# A nanobody against a methyltransferase domain-containing protein

The target is a methyltransferase domain-containing protein, possibly a single domain of it. Its binding site joins a loop, where acidic residues flank a phenylalanine, to a neighbouring helix bearing histidines, leucines and a glutamate.

Target sequence: MLVDTSSRSNAAELMDNFDLKGEILIDALNKIAKINQLLGGNQITIKGIKELIKNHKFNGPLKIADLGCGNGDMLRKVKAFALKQGLSVELTGIDANPFTIEQAKKQSAGDPDIRYKTIDIFEQTEQADEYDVILCTLTLHHFKDHEILLLLHRLHQQSHLGIVINDLHRSKIAYYLFKVICFLFQLNEMSRQDGLTSILRGFKRKDLELFSVKLGIKTYLIKWKWAFRYQWIIRTYEQR

The binder is a nanobody (VHH) of 112 residues, starting as: EVQLVESGGGLVQAGGSLRLSCVASGITISKRALAWYRQPPGNERDWVATIGQNITLYADSVKGRFTVSRDNAKNTLYLQMNSLEPEDTATYYCWDSRKKIWGQGTLVTVSS

Numbering is sequential along each chain and follows no antibody scheme. Every structure and binding change here is a computed prediction, not a measurement.

Initially, the binder's CDR1 pairs backbone to backbone with the target loop at Phe122 and Gln124. CDR2 and the framework residues Tyr37 and Trp47 cover the target helix, while CDR3 reaches both loop and helix. Each trial modifies the working design, the best one so far.

## CDR1 and CDR2 against the loop and helix

Trial 1 combines Arg32Val in CDR1 with Leu57Val in CDR2, and computed binding goes down sharply. Arg32 only grazes target Phe122 and Glu123, whereas Leu57 rests on target Leu149 and Leu150. Shorter valine may fail to reach this hydrophobic patch, but the variant cannot be placed reliably, and either replacement could be responsible. Neither is kept.

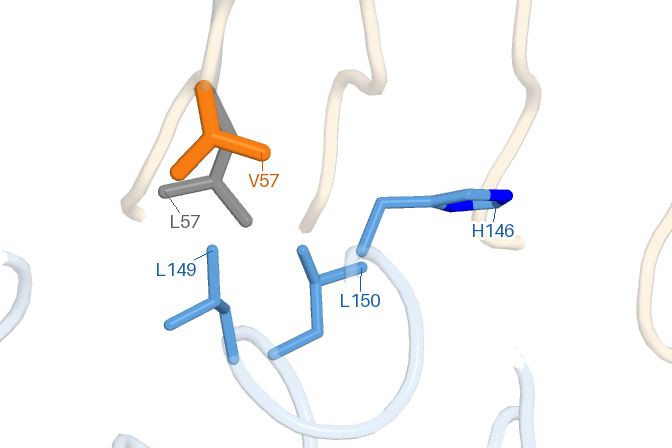
Leu57Val near target His146, Leu149 and Leu150, with the old side chain gray, the new one orange and target residues blue. Only one of the repeated predictions is pictured each time, with dashes for its possible hydrogen bonds; the description keeps to bonds found in a majority of the models.

Trial 2, Ala35Leu in CDR1 with Thr50Arg in CDR2, is predicted to weaken binding greatly. Ala35 lightly touches target His146, while Thr50 hydrogen-bonds to that histidine and sits against it and target Leu150. No dependable complex emerges, perhaps because larger side chains crowd the histidine. Both are discarded.

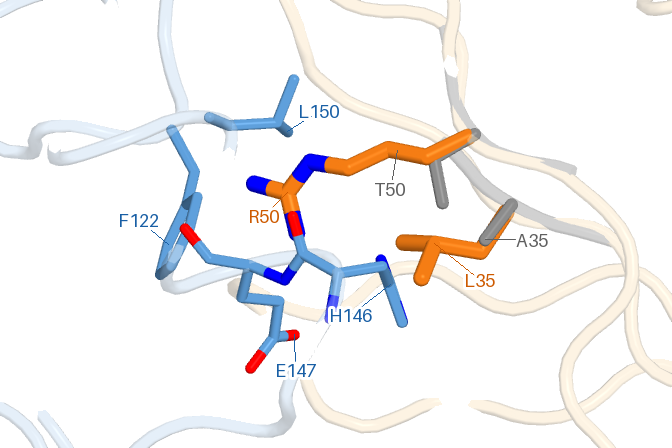
Thr50Arg and Ala35Leu, overlaid on the earlier pose, near target His146, Glu147 and Leu150.

In trial 3, Lys31Phe in CDR1 and Gly52Val in CDR2 make predicted binding much weaker. Lys31 forms a backbone hydrogen bond with target Gln124, and Gly52 just reaches target Leu150. Phenylalanine could in principle keep that bond, so crowding by valine is plausible, although the variant's position is too uncertain to confirm it. The starting design stays.

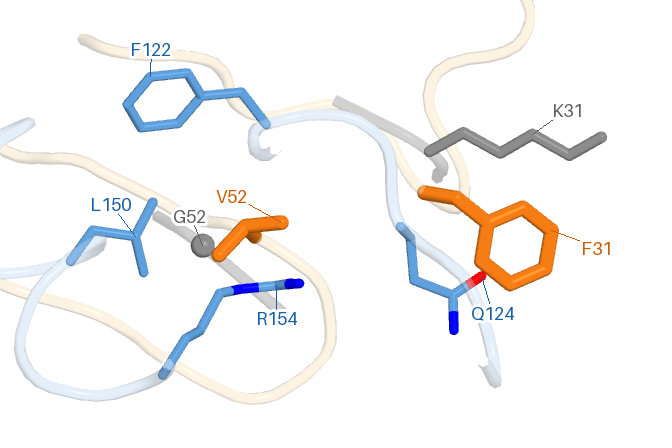
Lys31Phe and Gly52Val with target Phe122, Gln124, Leu150 and Arg154.

Trial 4 pairs Ala35Lys with Asn54Leu in CDR2 and is predicted to bind far worse. The original contacts are marginal: Ala35 with target His146, and Asn54 with target His153 and Gln157. A long, charged lysine may not fit alanine's space, but there is no trustworthy new arrangement to inspect. The pair is dropped.

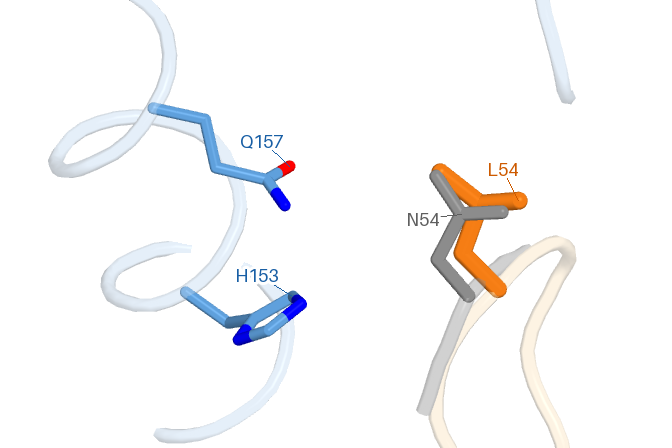
Asn54Leu, overlaid on the earlier pose, beside target His153 and Gln157.

Trial 5 makes Lys31Arg alone, and computed binding is essentially unchanged. Arginine keeps the hydrogen bond to target Gln124, as expected for a contact between backbones. The working design retains lysine.

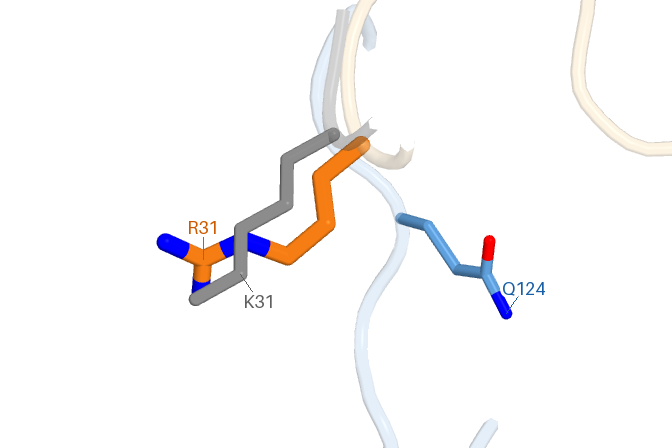
Lys31Arg beside target Gln124.

Trial 6 introduces Lys31Pro and Leu57Pro, which are predicted to diminish binding severely. Proline restricts the backbone and lacks an amide hydrogen, so it may disturb both the pairing with target Gln124 and the strand facing target Leu149 and Leu150. The variant has no reliable placement and is set aside.

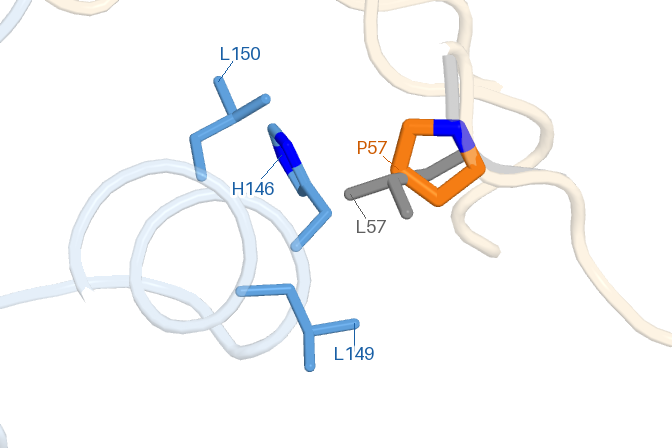
Leu57Pro, overlaid on the earlier pose, near target His146, Leu149 and Leu150.

With Leu57Glu alone in trial 7, predicted binding is much weaker. Leucine's contact with target Leu149 and Leu150 gives way to an uncertain complex. The likely reason is the cost of stripping water from a carboxylate to place it against nonpolar side chains. Leu57 stays.

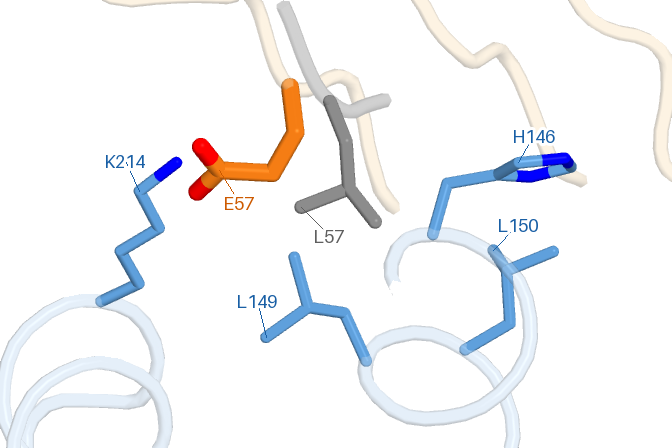
Leu57Glu with target His146, Leu149, Leu150 and Lys214.

## CDR3 at the acidic residues, CDR2 between loop and helix

Trial 8 makes two CDR3 replacements, Arg98Lys and Lys100Arg, and computed binding goes up. Arg98 forms salt bridges with target Asp120 and Glu123; Lys98 still touches both but bridges only to Glu123. Lys100 merely brushes target Asp16, whereas Arg100 forms a salt bridge with target Glu147.

That new pairing may outweigh the costs, which include Arg100 approaching the positive target Lys144 and binder Tyr37 losing contact with that lysine. The replacements are not tested separately, and both enter the working design.

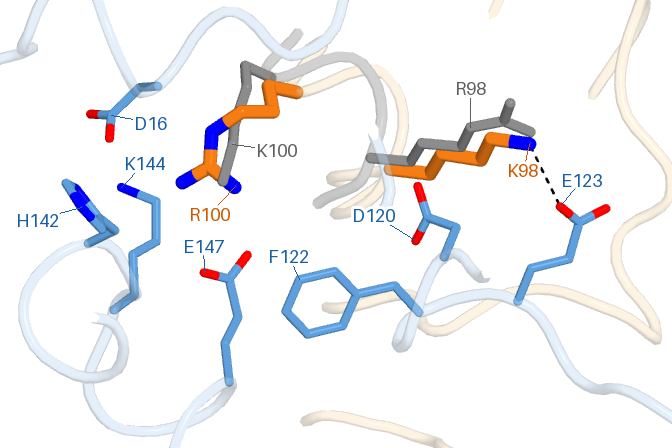
Arg98Lys and Lys100Arg with target Asp16, Asp120, Glu123, Lys144 and Glu147.

Trial 9 combines Lys31Arg with Gln53Phe in CDR2 and is predicted to strengthen binding. Position 31 keeps its backbone bond. Gln53 lies against target Gln124 alone, while Phe53 also reaches target Phe122, Leu150 and Arg154, spanning loop and helix. Binder Tyr37 regains target Lys144.

Because Lys31Arg alone makes little difference in trial 5, the aromatic ring is the likelier contributor, presumably by covering nonpolar surface. Both are carried forward.

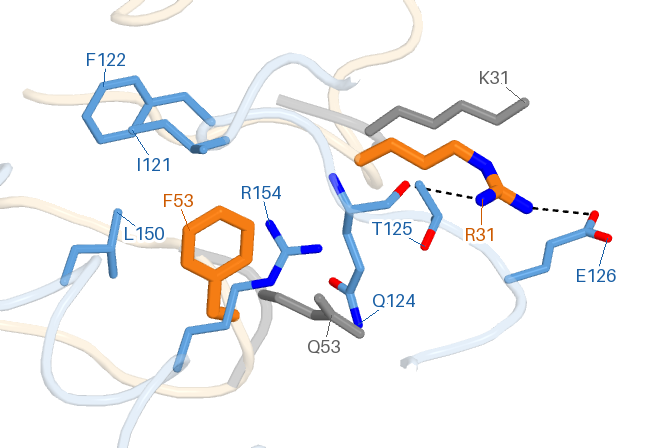
Gln53Phe and Lys31Arg with target Phe122, Gln124, Glu126, Leu150 and Arg154.

Trial 10, Asn54Gly with Ser97Asp in CDR3, is predicted to bind worse. Position 54 remains peripheral. Ser97 hydrogen-bonds to target Glu147, while aspartate occupies the same spot but sets negative charge against negative charge, a probable penalty. Binder Ala33 also loses its backbone bond and packing with target Phe122, and Tyr37 loses target Lys144. Neither replacement is adopted.

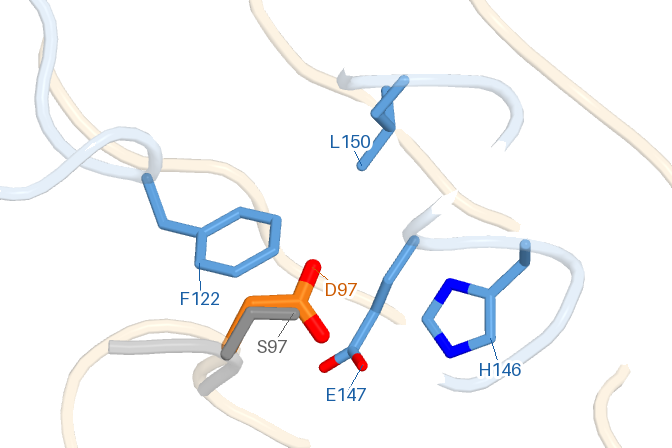
Ser97Asp with target Phe122, His146, Glu147 and Leu150.

In trial 11, Gly52Ala accompanies Arg100Lys, and computed binding goes down. Alanine makes fuller contact with target Leu150, but lysine loses the salt bridge to target Glu147 and finds no stable partner. This supports a role for Arg100 in trial 8, although the added methyl at 52 could carry its own cost. The working design is unchanged.

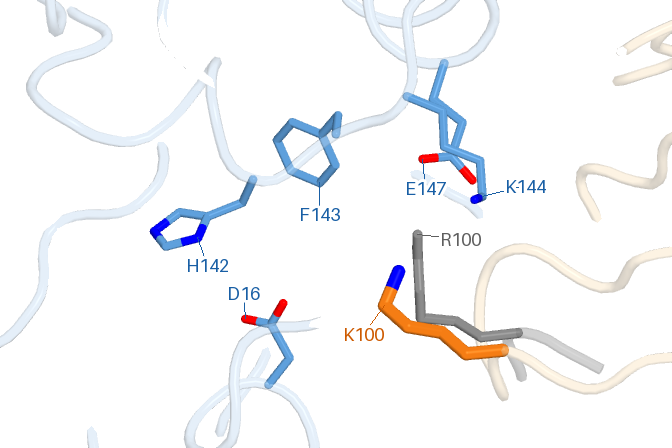
Arg100Lys near target Asp16, His142, Lys144 and Glu147.

## CDR1 and its neighbours in CDR2

Trial 12 brings together Ala35Gln and Gly52Asp, and predicted binding is far weaker. Small residues skimming target His146 and Leu150 become larger and polar, and the complex is no longer well defined. Limited room would fit all the trials at these positions, though neither is ever changed alone. Ala35 and Gly52 remain.

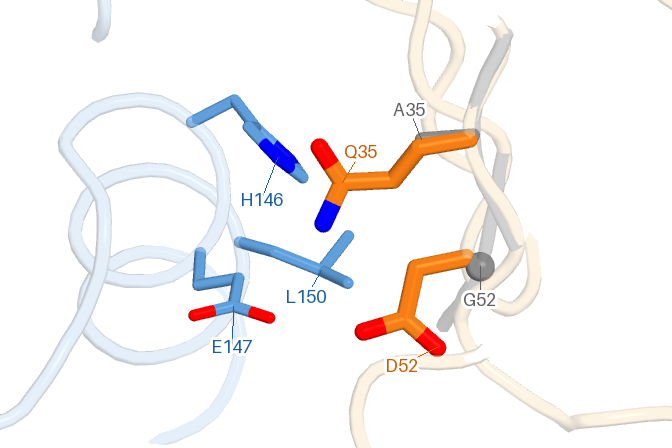
Gly52Asp and Ala35Gln, overlaid on the earlier pose, near target His146, Glu147 and Leu150.

Trial 13, Ile29Val in CDR1, is predicted to boost binding. Neither side chain contacts the target consistently. Elsewhere, binder Phe53 gains target Glu123 and loses target Arg154, but the Glu123 contact also appears in trials 10 and 11. The contacts do not explain this result; a subtle change in loop shape is one possibility. Val29 joins the working design.

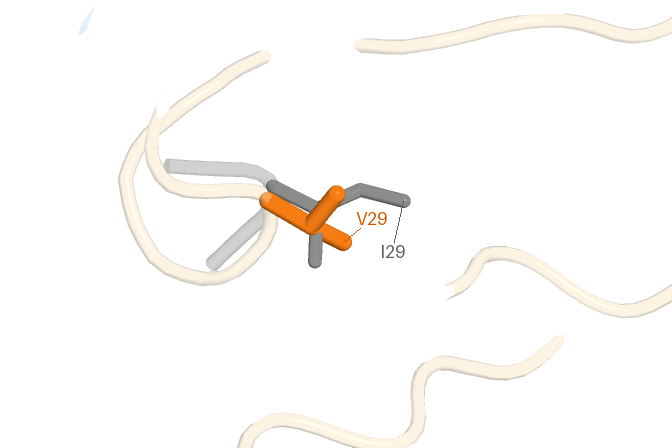
Ile29Val, with no target residue near enough to be drawn.

With Arg32Glu and Phe53Tyr in trial 14, computed binding goes down steeply. Arg32 by now forms a salt bridge with target Glu123, while glutamate only grazes target Phe122. Tyr53 keeps extensive packing and adds hydrogen bonds to target Gln124, Arg154 and the backbone of Ile121 and Phe122.

Extra hydrogen bonds therefore guarantee nothing. Reversing a charge beside the acidic loop may dominate, or burying the hydroxyl may be costly. Both replacements are discarded.

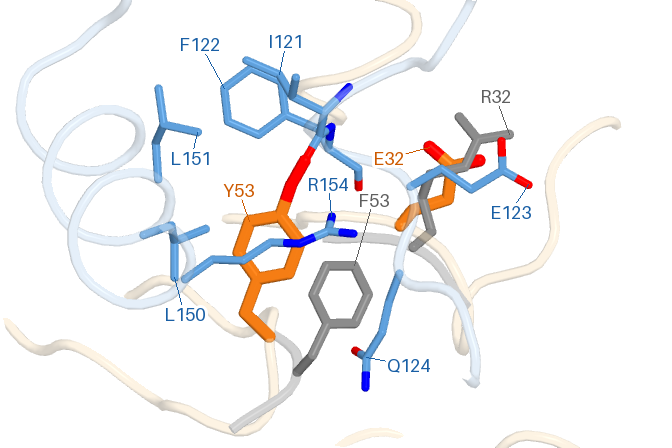
Phe53Tyr and Arg32Glu with target Ile121, Phe122, Glu123, Gln124 and Arg154.

## CDR3 around target Glu147

Trial 15 combines Asn54Asp with Ser97Arg and is predicted to bind much worse. Asp54 turns marginal contacts with target His153 and Gln157 into hydrogen bonds. Arg97 replaces serine's hydrogen bond to target Glu147 with a salt bridge and reaches target Phe18.

However, binder Trp95 loses its contacts with target Lys144 and Glu147, and Tyr37 loses its packing against target His146. The bulky arginine may gain its partners by displacing its neighbours, though Asp54 cannot be cleared. Neither is kept.

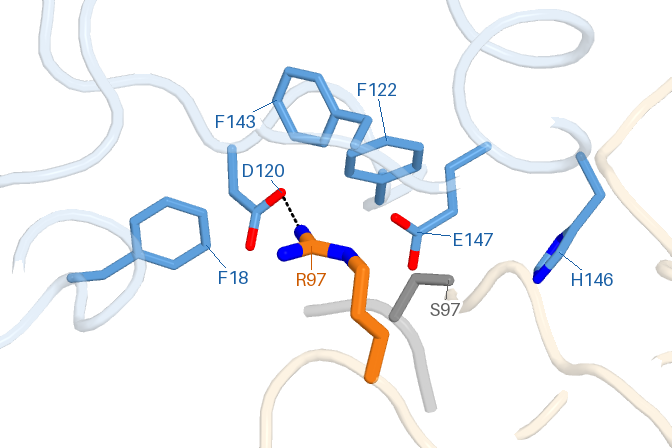
Ser97Arg with target Phe18, Phe122, His146 and Glu147.

Trial 16, Arg31Lys with Arg100Glu, is predicted to weaken binding greatly. Lys31 keeps the backbone bond but lacks the salt bridge that Arg31 now makes with target Glu126. Glu100 escapes arginine's like-charge encounters with target Lys144 and Arg201 and pairs with Lys144, but gives up target Glu147.

Binder Trp95 and Ser97 also lose their hydrogen bonds to that glutamate. Disruption of this network plausibly outweighs the new pairing, and the working design stands.

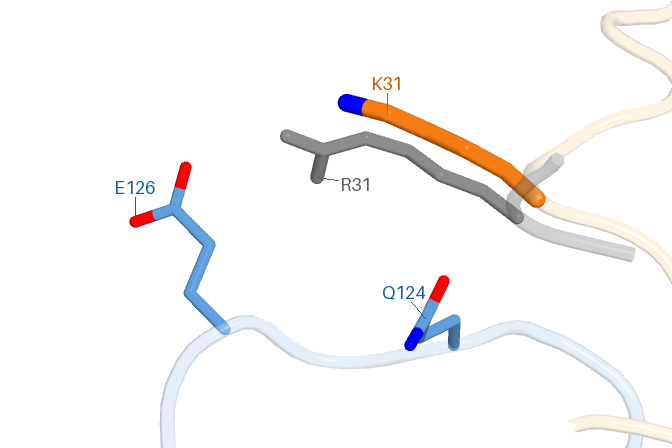
Arg31Lys beside target Gln124 and Glu126.

## The interface as a whole

The best design is the one from trial 13. It carries Ile29Val, Lys31Arg, Gln53Phe, Arg98Lys and Lys100Arg, and is predicted to bind far better than the start.

Final sequence: EVQLVESGGGLVQAGGSLRLSCVASGITVSRRALAWYRQPPGNERDWVATIGFNITLYADSVKGRFTVSRDNAKNTLYLQMNSLEPEDTATYYCWDSKKRIWGQGTLVTVSS

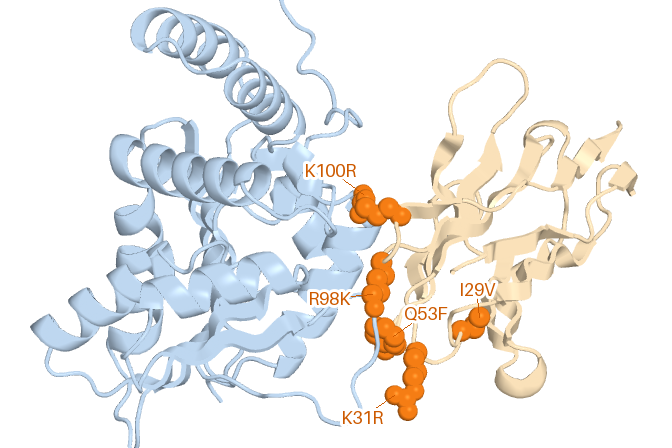
The final complex, with the target pale blue, the binder pale orange and side chains that differ from the start as orange spheres.

Along the target loop, the predictions favor backbone pairing through binder positions 31 and 33, with positive side chains at 31, 32 and 98 facing target Glu126 and Glu123. They favor phenylalanine at binder position 53 beside target Phe122, and valine over isoleucine at 29 for reasons that remain unclear.

On the helix, the favored design surrounds target His146 with Tyr37, Trp47 and Thr50, and sets hydrophobic Ile55 and Leu57 against target His153 and Leu149. It holds target Glu147 through hydrogen bonds from Trp95 and a small, neutral Ser97, plus a salt bridge from Arg100.

The clearest thing to avoid is glutamate at binder position 57. Judging from paired replacements, the predictions also disfavor larger residues at 35, 50, 52 and 97, negative charge at 32, 97 and 100, and proline at 31 or 57. Overall, they favor adding contacts while preserving those already made with target Phe122, His146 and Glu147.